A nanobody against the archaeal UPF0235 protein D7I13_05975

The surface that this nanobody covered on the archaeal UPF0235 protein D7I13_05975 was made mostly of loops and strands, with a few helical residues. It was rich in arginine, mixed with acidic and small polar side chains, leucines and a tryptophan. All structures and outcomes described here were predicted by computation, and none was measured.

Target sequence: MRCYLNLPRKGSAVSVASCLTSTLDGSVLVDVEVSPQSRRSGIKGINTWRSRLSVAVRAEARDGRANQAVLHVFSRLLDIDANRVSIVAGRRSTLKSVRIERMDAEALLQRLEHLLEGLP

Starting nanobody: EVQLVESGGGLVQPGGSLRLSCAASRFSLYKAYAYWVRQAPGKGLEWVSEIFARSTRTKYPDSVKGRFTISRDNAKNTLYLQMNSLRPEDTAVYYCAAVVANEEGGYFSDSDYRGQGTLVTVSS

In the starting model, the binder's framework residues Val37 and Trp47 lay against target Trp49. CDR2 met target Asp31 and Arg52, CDR1 reached target Arg50, Arg52 and Leu95, and CDR3 covered the target stretches from Glu60 to Arg62 and from Arg92 to Leu95. Every mutation was made in the binder, on the best design so far, and judged against that design.

Round 1 tried Phe108Asp in CDR3. The phenylalanine had rested against target Ala61, Arg62, Arg92 and Ser93, with a backbone hydrogen bond to Ala61. The predicted verdict was a large loss. No reliable pose emerged, which suggested that a negative charge, even among arginines, could not replace the ring's packing.

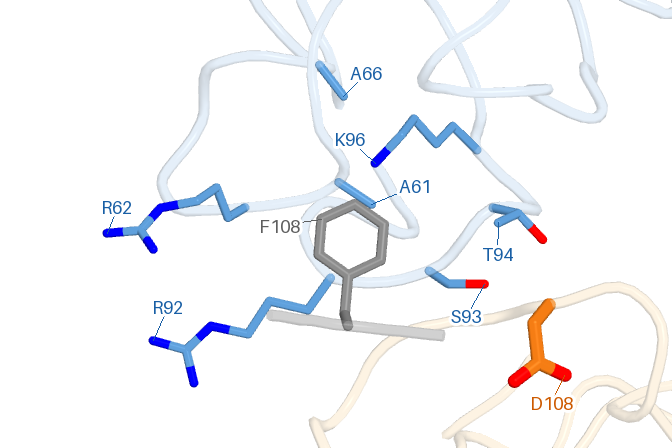
Phe108Asp overlaid on the earlier pose, with the old side chain in gray, the new one in orange, and target residues including Ala61, Arg62 and Arg92 in blue. Here and below, any dashes link polar atoms that lie close in one sampled model; the text follows the consensus of the predictions, so the two can differ.

Round 2 made Arg57Trp in CDR2, where the arginine had formed a salt bridge with target Asp31 and hydrogen bonds with target Thr21 and Ser97. The mutation was computed to be highly unfavorable for binding. The nanobody could not be placed with confidence, probably because tryptophan lacked the charge and flexible reach that these strand residues called for.

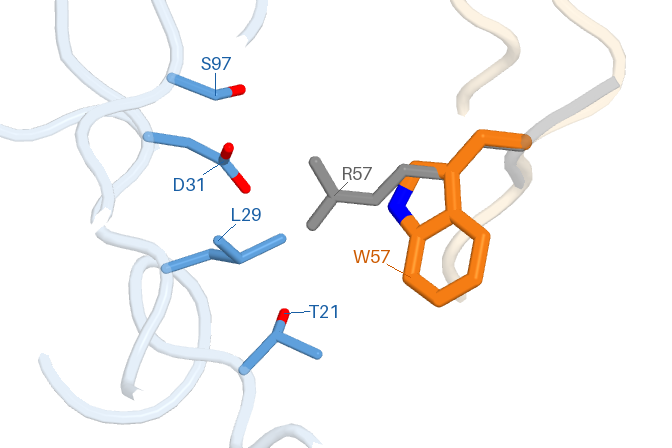
Arg57Trp overlaid on the earlier pose, by target Thr21, Asp31 and Ser97.

Round 3 combined Phe108Tyr + Asp110Ser. Near the ring's site between target Ala61 and Arg92, binder Asp110 had hydrogen-bonded to target Ser93 and Thr94, including the latter's backbone. The pair was expected to weaken the complex greatly. It gave no dependable pose. Serine may have been too short to replace the carboxylate, but this round did not separate the mutations.

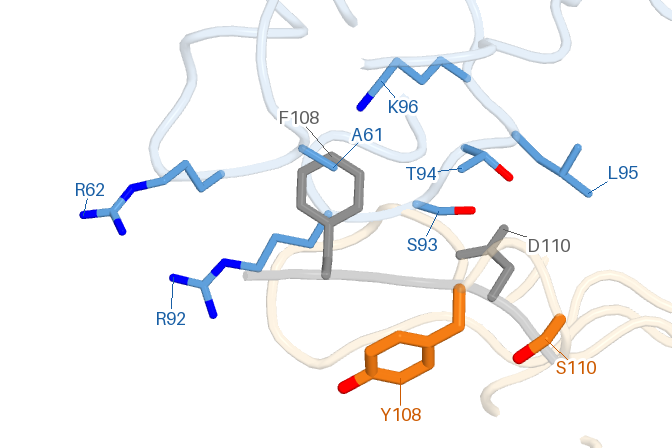
Phe108Tyr + Asp110Ser overlaid on the earlier pose, by target Ala61, Ser93 and Thr94.

Round 4 tested Tyr107Lys + Asp110Ser, replacing the same aspartate and a CDR3 tyrosine that had packed against and hydrogen-bonded to target Glu60 and Arg62. The prediction came out as a heavy loss. With the placement uncertain, no new contacts could be read. Asp110Ser was now common to two losses, making it a suspect, though it was never tried alone.

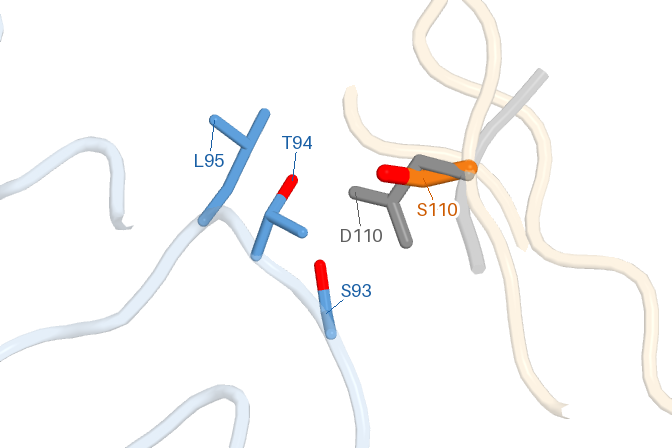
Asp110Ser overlaid on the earlier pose, by target Ser93, Thr94 and Leu95.

Round 5 introduced Gly106Asp + Tyr107Arg. The glycine had only grazed target Ala61, Arg62 and Asp63, while the tyrosine had engaged target Glu60 and Arg62. The pair was modelled as strongly favorable for binding and gave the new best design so far. Binder Asp106 made a salt bridge with target Arg62 and a backbone hydrogen bond with target Asp63. Binder Arg107 paired with target Glu60 and lay against target Arg62 despite their like charges. Elsewhere, the backbone of binder Gly105 bonded to target Arg92, while binder Lys59 lost a hydrogen bond to target Ser51. Matching the mixed charges of this target stretch was the likely benefit, though neither mutation could take sole credit.

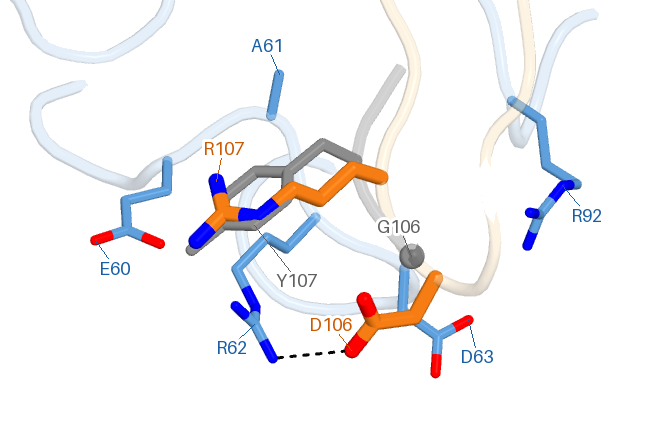
Gly106Asp + Tyr107Arg beside target Glu60, Arg62 and Asp63.

Round 6 tried Lys59His + Phe108Leu. The CDR2 lysine had paired with target Asp31 and bonded to the backbone of target Ser18 and Ser51, and the phenylalanine had sat between the target loops bearing Arg62 and Arg92. A much weaker complex was expected. No trustworthy pose was found. Histidine is shorter than lysine and mostly uncharged, and leucine lacks a flat aromatic face, so either could have been responsible.

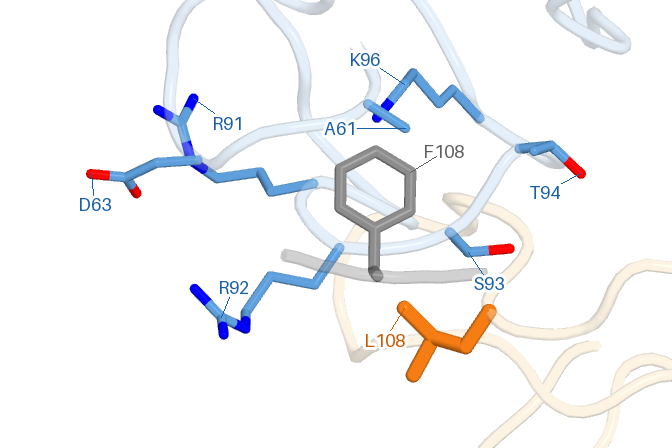
Phe108Leu overlaid on the earlier pose, by target Ala61, Arg92 and Ser93.

Round 7 took Phe108Tyr alone, changing the ring that had touched target Ala61, Arg62 and Arg92 through Thr94. The computed verdict was a gain, and the mutation was carried forward. Tyrosine kept the backbone bond and most of the packing, and it added a hydrogen bond to target Lys96, plausibly the source of the improvement. This cast further suspicion on Asp110Ser in round 3, although the neighboring binder residues had since changed.

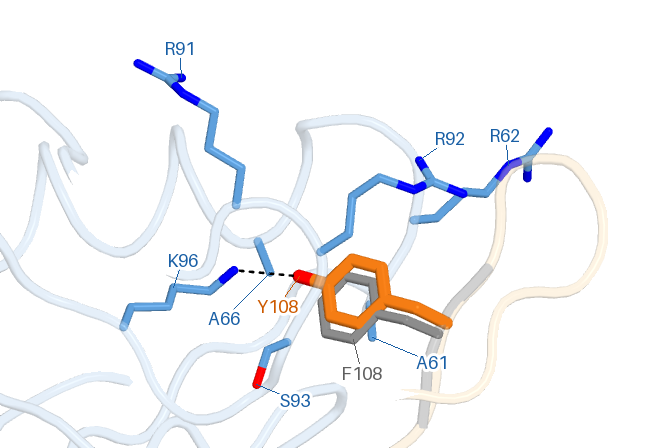
Phe108Tyr among target Ala61, Arg62, Arg92 and Lys96.

Round 8 made Tyr33Arg in CDR1. The tyrosine had leaned on target Arg52 and Leu95 and hydrogen-bonded to the leucine's backbone. The change was predicted to be unfavorable for binding. Arginine still touched both residues, but it gave up the hydrogen bond and put a positive charge next to target Arg52, either of which could have explained the decline.

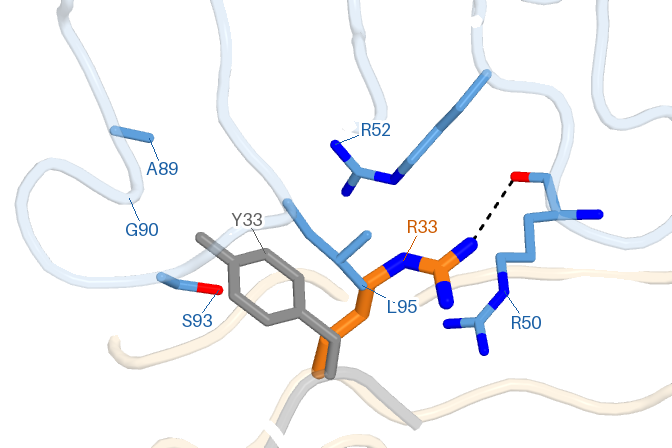
Tyr33Arg near target Arg50, Arg52 and Leu95.

Round 9 tested Val99Asp in CDR3, where the valine had rested on target Leu95. It was expected to weaken the complex severely. The model settled on no clear pose, perhaps because burying a carboxylate against leucine strips it of water and offers nothing in return.

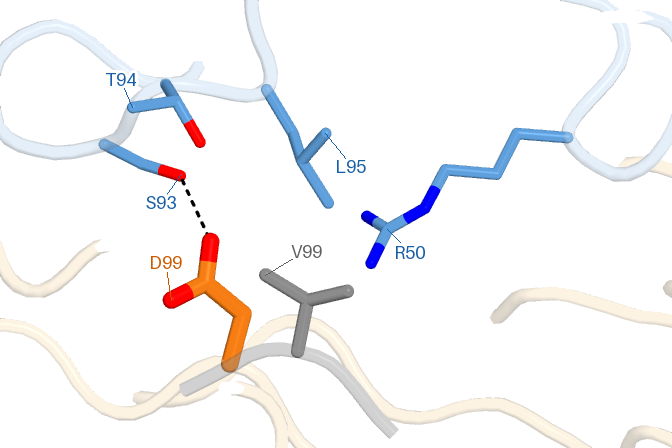
Val99Asp near target Arg50, Thr94 and Leu95.

Round 10 restored a starting residue with Arg107Tyr. The arginine had bridged to target Glu60 while lying against target Arg62. The predicted result was a loss. Tyrosine packed against and hydrogen-bonded to target Arg62 but did not engage Glu60. Arginine therefore seemed useful in its own right, possibly because attraction to the glutamate outweighed the nearby like charge.

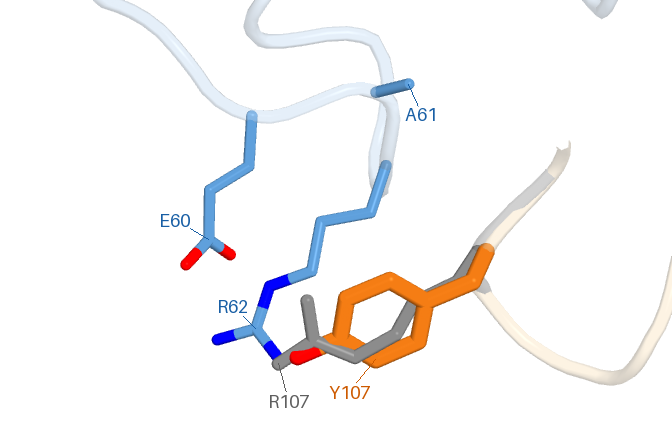
Arg107Tyr beside target Glu60, Ala61 and Arg62.

Round 11 tried Gly105Lys, at a CDR3 position whose backbone had hydrogen-bonded to target Arg92. It was modelled as roughly neutral for binding and was not kept. The backbone bond survived and the lysine side chain found no partner, which probably explained the tolerance despite small shifts in neighboring contacts.

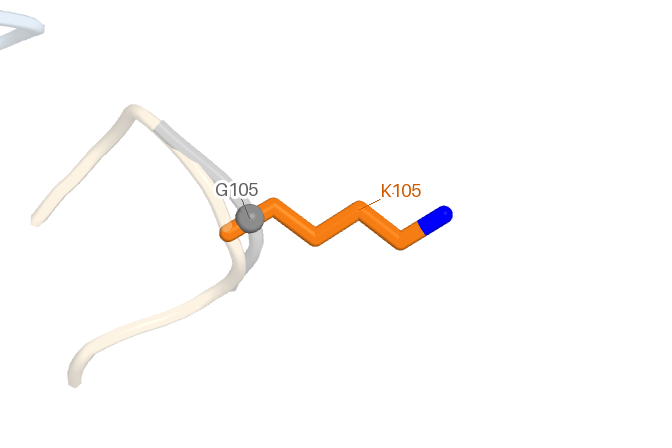
Gly105Lys, with no target residue near enough to be drawn.

Round 12 combined Arg57Phe + Tyr108Gln. The arginine had held target Thr21, Asp31 and Ser97, and the tyrosine had lain between the target loops and reached target Lys96. The complex was expected to be far weaker. Its geometry was too uncertain to interpret, but the result fit the earlier losses on removing either this charge or this ring.

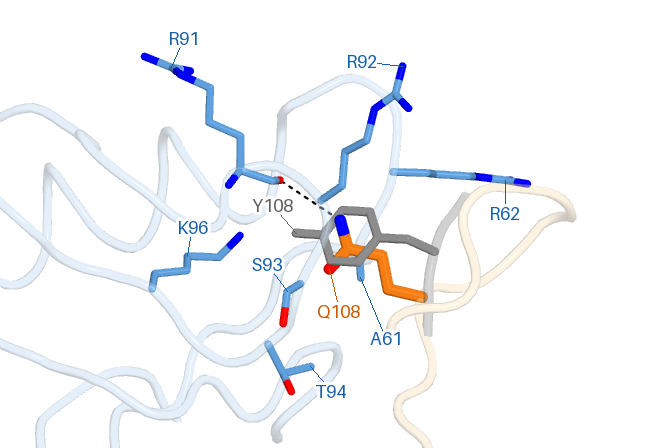
Tyr108Gln among target Ala61, Arg62, Arg92 and Lys96.

Round 13 made Tyr108Glu + Asp110Asn, changing that same tyrosine and the aspartate bonded to target Ser93 and Thr94. The computed verdict was a large loss. Binder Glu108 formed a salt bridge with target Lys96 but no longer touched target Arg62 or Ser93, and binder Asn110 kept only a hydrogen bond to target Thr94. Binder Glu103 also let go of target Arg92. The new charge pair apparently could not repay the lost packing and polar contacts.

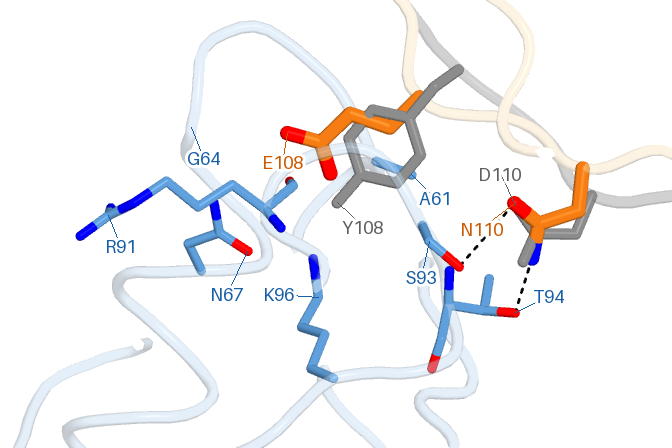
Tyr108Glu + Asp110Asn by target Ala61, Ser93, Thr94 and Lys96.

Round 14 tested Glu103Asp + Asp112Trp in CDR3, where the old residues had formed salt bridges with target Arg92 and Arg50, respectively. The pair was predicted to be very unfavorable for binding. Binder Asp103 kept its bridge, whereas binder Trp112 exchanged its own for packing against target Trp49 and Arg50. Binder Tyr35 also lost its hydrogen bond to target Arg52. The tryptophan was the likelier cause, though it was not tested separately.

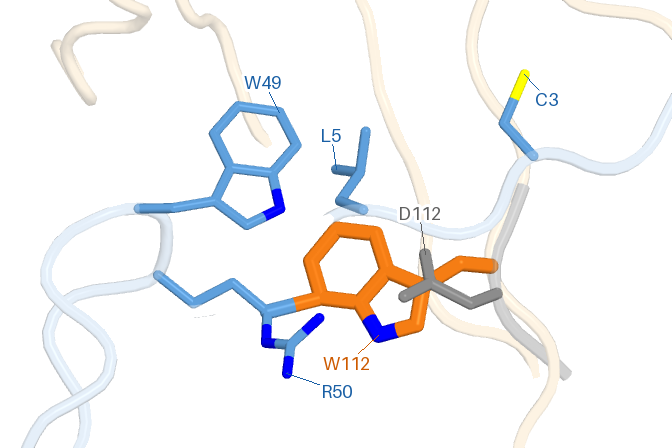
Asp112Trp near target Cys3, Leu5, Trp49 and Arg50.

Round 15 tried Glu50Ala in CDR2, where the glutamate had formed a salt bridge with target Arg52. The mutation was expected to strengthen the complex and joined the best design so far. Alanine made no lasting target contact, but its surroundings shifted. Binder Tyr33 moved its hydrogen bond from the backbone of target Leu95 to that of target Arg50 and packed there, binder Leu45 met target Trp49, and binder Tyr35 lost its bond to target Arg52. The smaller side chain may have let this face settle better, although the contacts did not fully explain the gain.

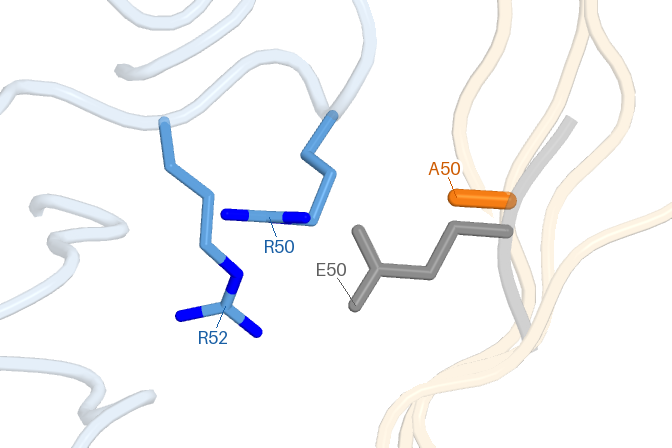
Glu50Ala near target Arg50 and Arg52.

Round 16 combined Val99Tyr + Asp106Phe. The valine had touched target Arg50 and Leu95, and the aspartate had paired with target Arg62 and made a backbone bond with target Asp63. The prediction was a steep loss. No convincing pose remained. Tyrosine may have crowded the valine's site while phenylalanine removed a salt bridge, but their shares were unknown.

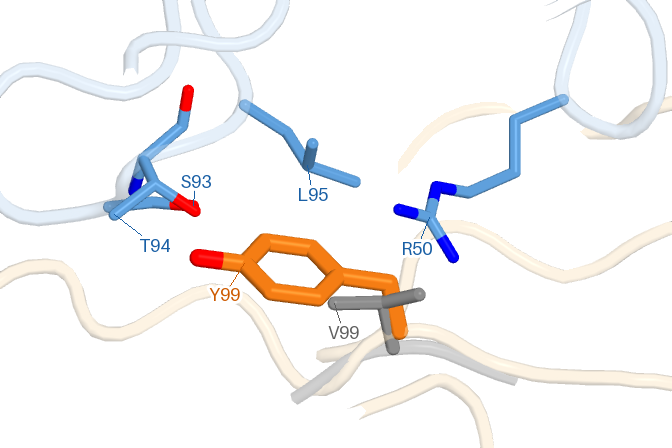
Val99Tyr overlaid on the earlier pose, by target Arg50 and Leu95.

The best design overall carried Glu50Ala + Gly106Asp + Tyr107Arg + Phe108Tyr. It was predicted to be far better than the start, and its interface was modelled with confidence.

Final nanobody: EVQLVESGGGLVQPGGSLRLSCAASRFSLYKAYAYWVRQAPGKGLEWVSAIFARSTRTKYPDSVKGRFTISRDNAKNTLYLQMNSLRPEDTAVYYCAAVVANEEGDRYSDSDYRGQGTLVTVSS

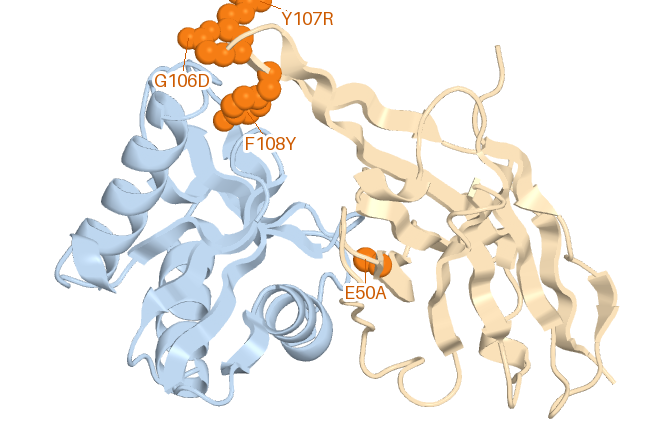
The whole final complex, with the target in pale blue, the binder in pale orange and the side chains that differ from the start as orange spheres.

For this target, the predictions favored an aromatic ring at binder position 108, best a tyrosine that could pack between target Arg62 and Arg92 and reach target Lys96. They favored binder Asp106 facing target Arg62 together with binder Arg107, although the latter's bridge to target Glu60 was absent from the final model. They also preferred arginine at binder position 57 opposite target Asp31, a compact nonpolar residue at 99 and tyrosine at 33 against target Leu95, and alanine over glutamate at 50. Binder Lys59, Asp110 and Asp112 looked worth keeping, on the weaker evidence of paired mutations. The framework contacts around target Trp49 were never tested by mutation.

The predictions disfavored replacing the binder's packing residues at 33, 99 or 108 with the charged ones tried, and every variant that traded a salt-bridging residue for a bulky aromatic fared badly. Despite the target's many arginines, added negative charge featured in a predicted gain only where it found a partner without displacing a side chain that was already well packed.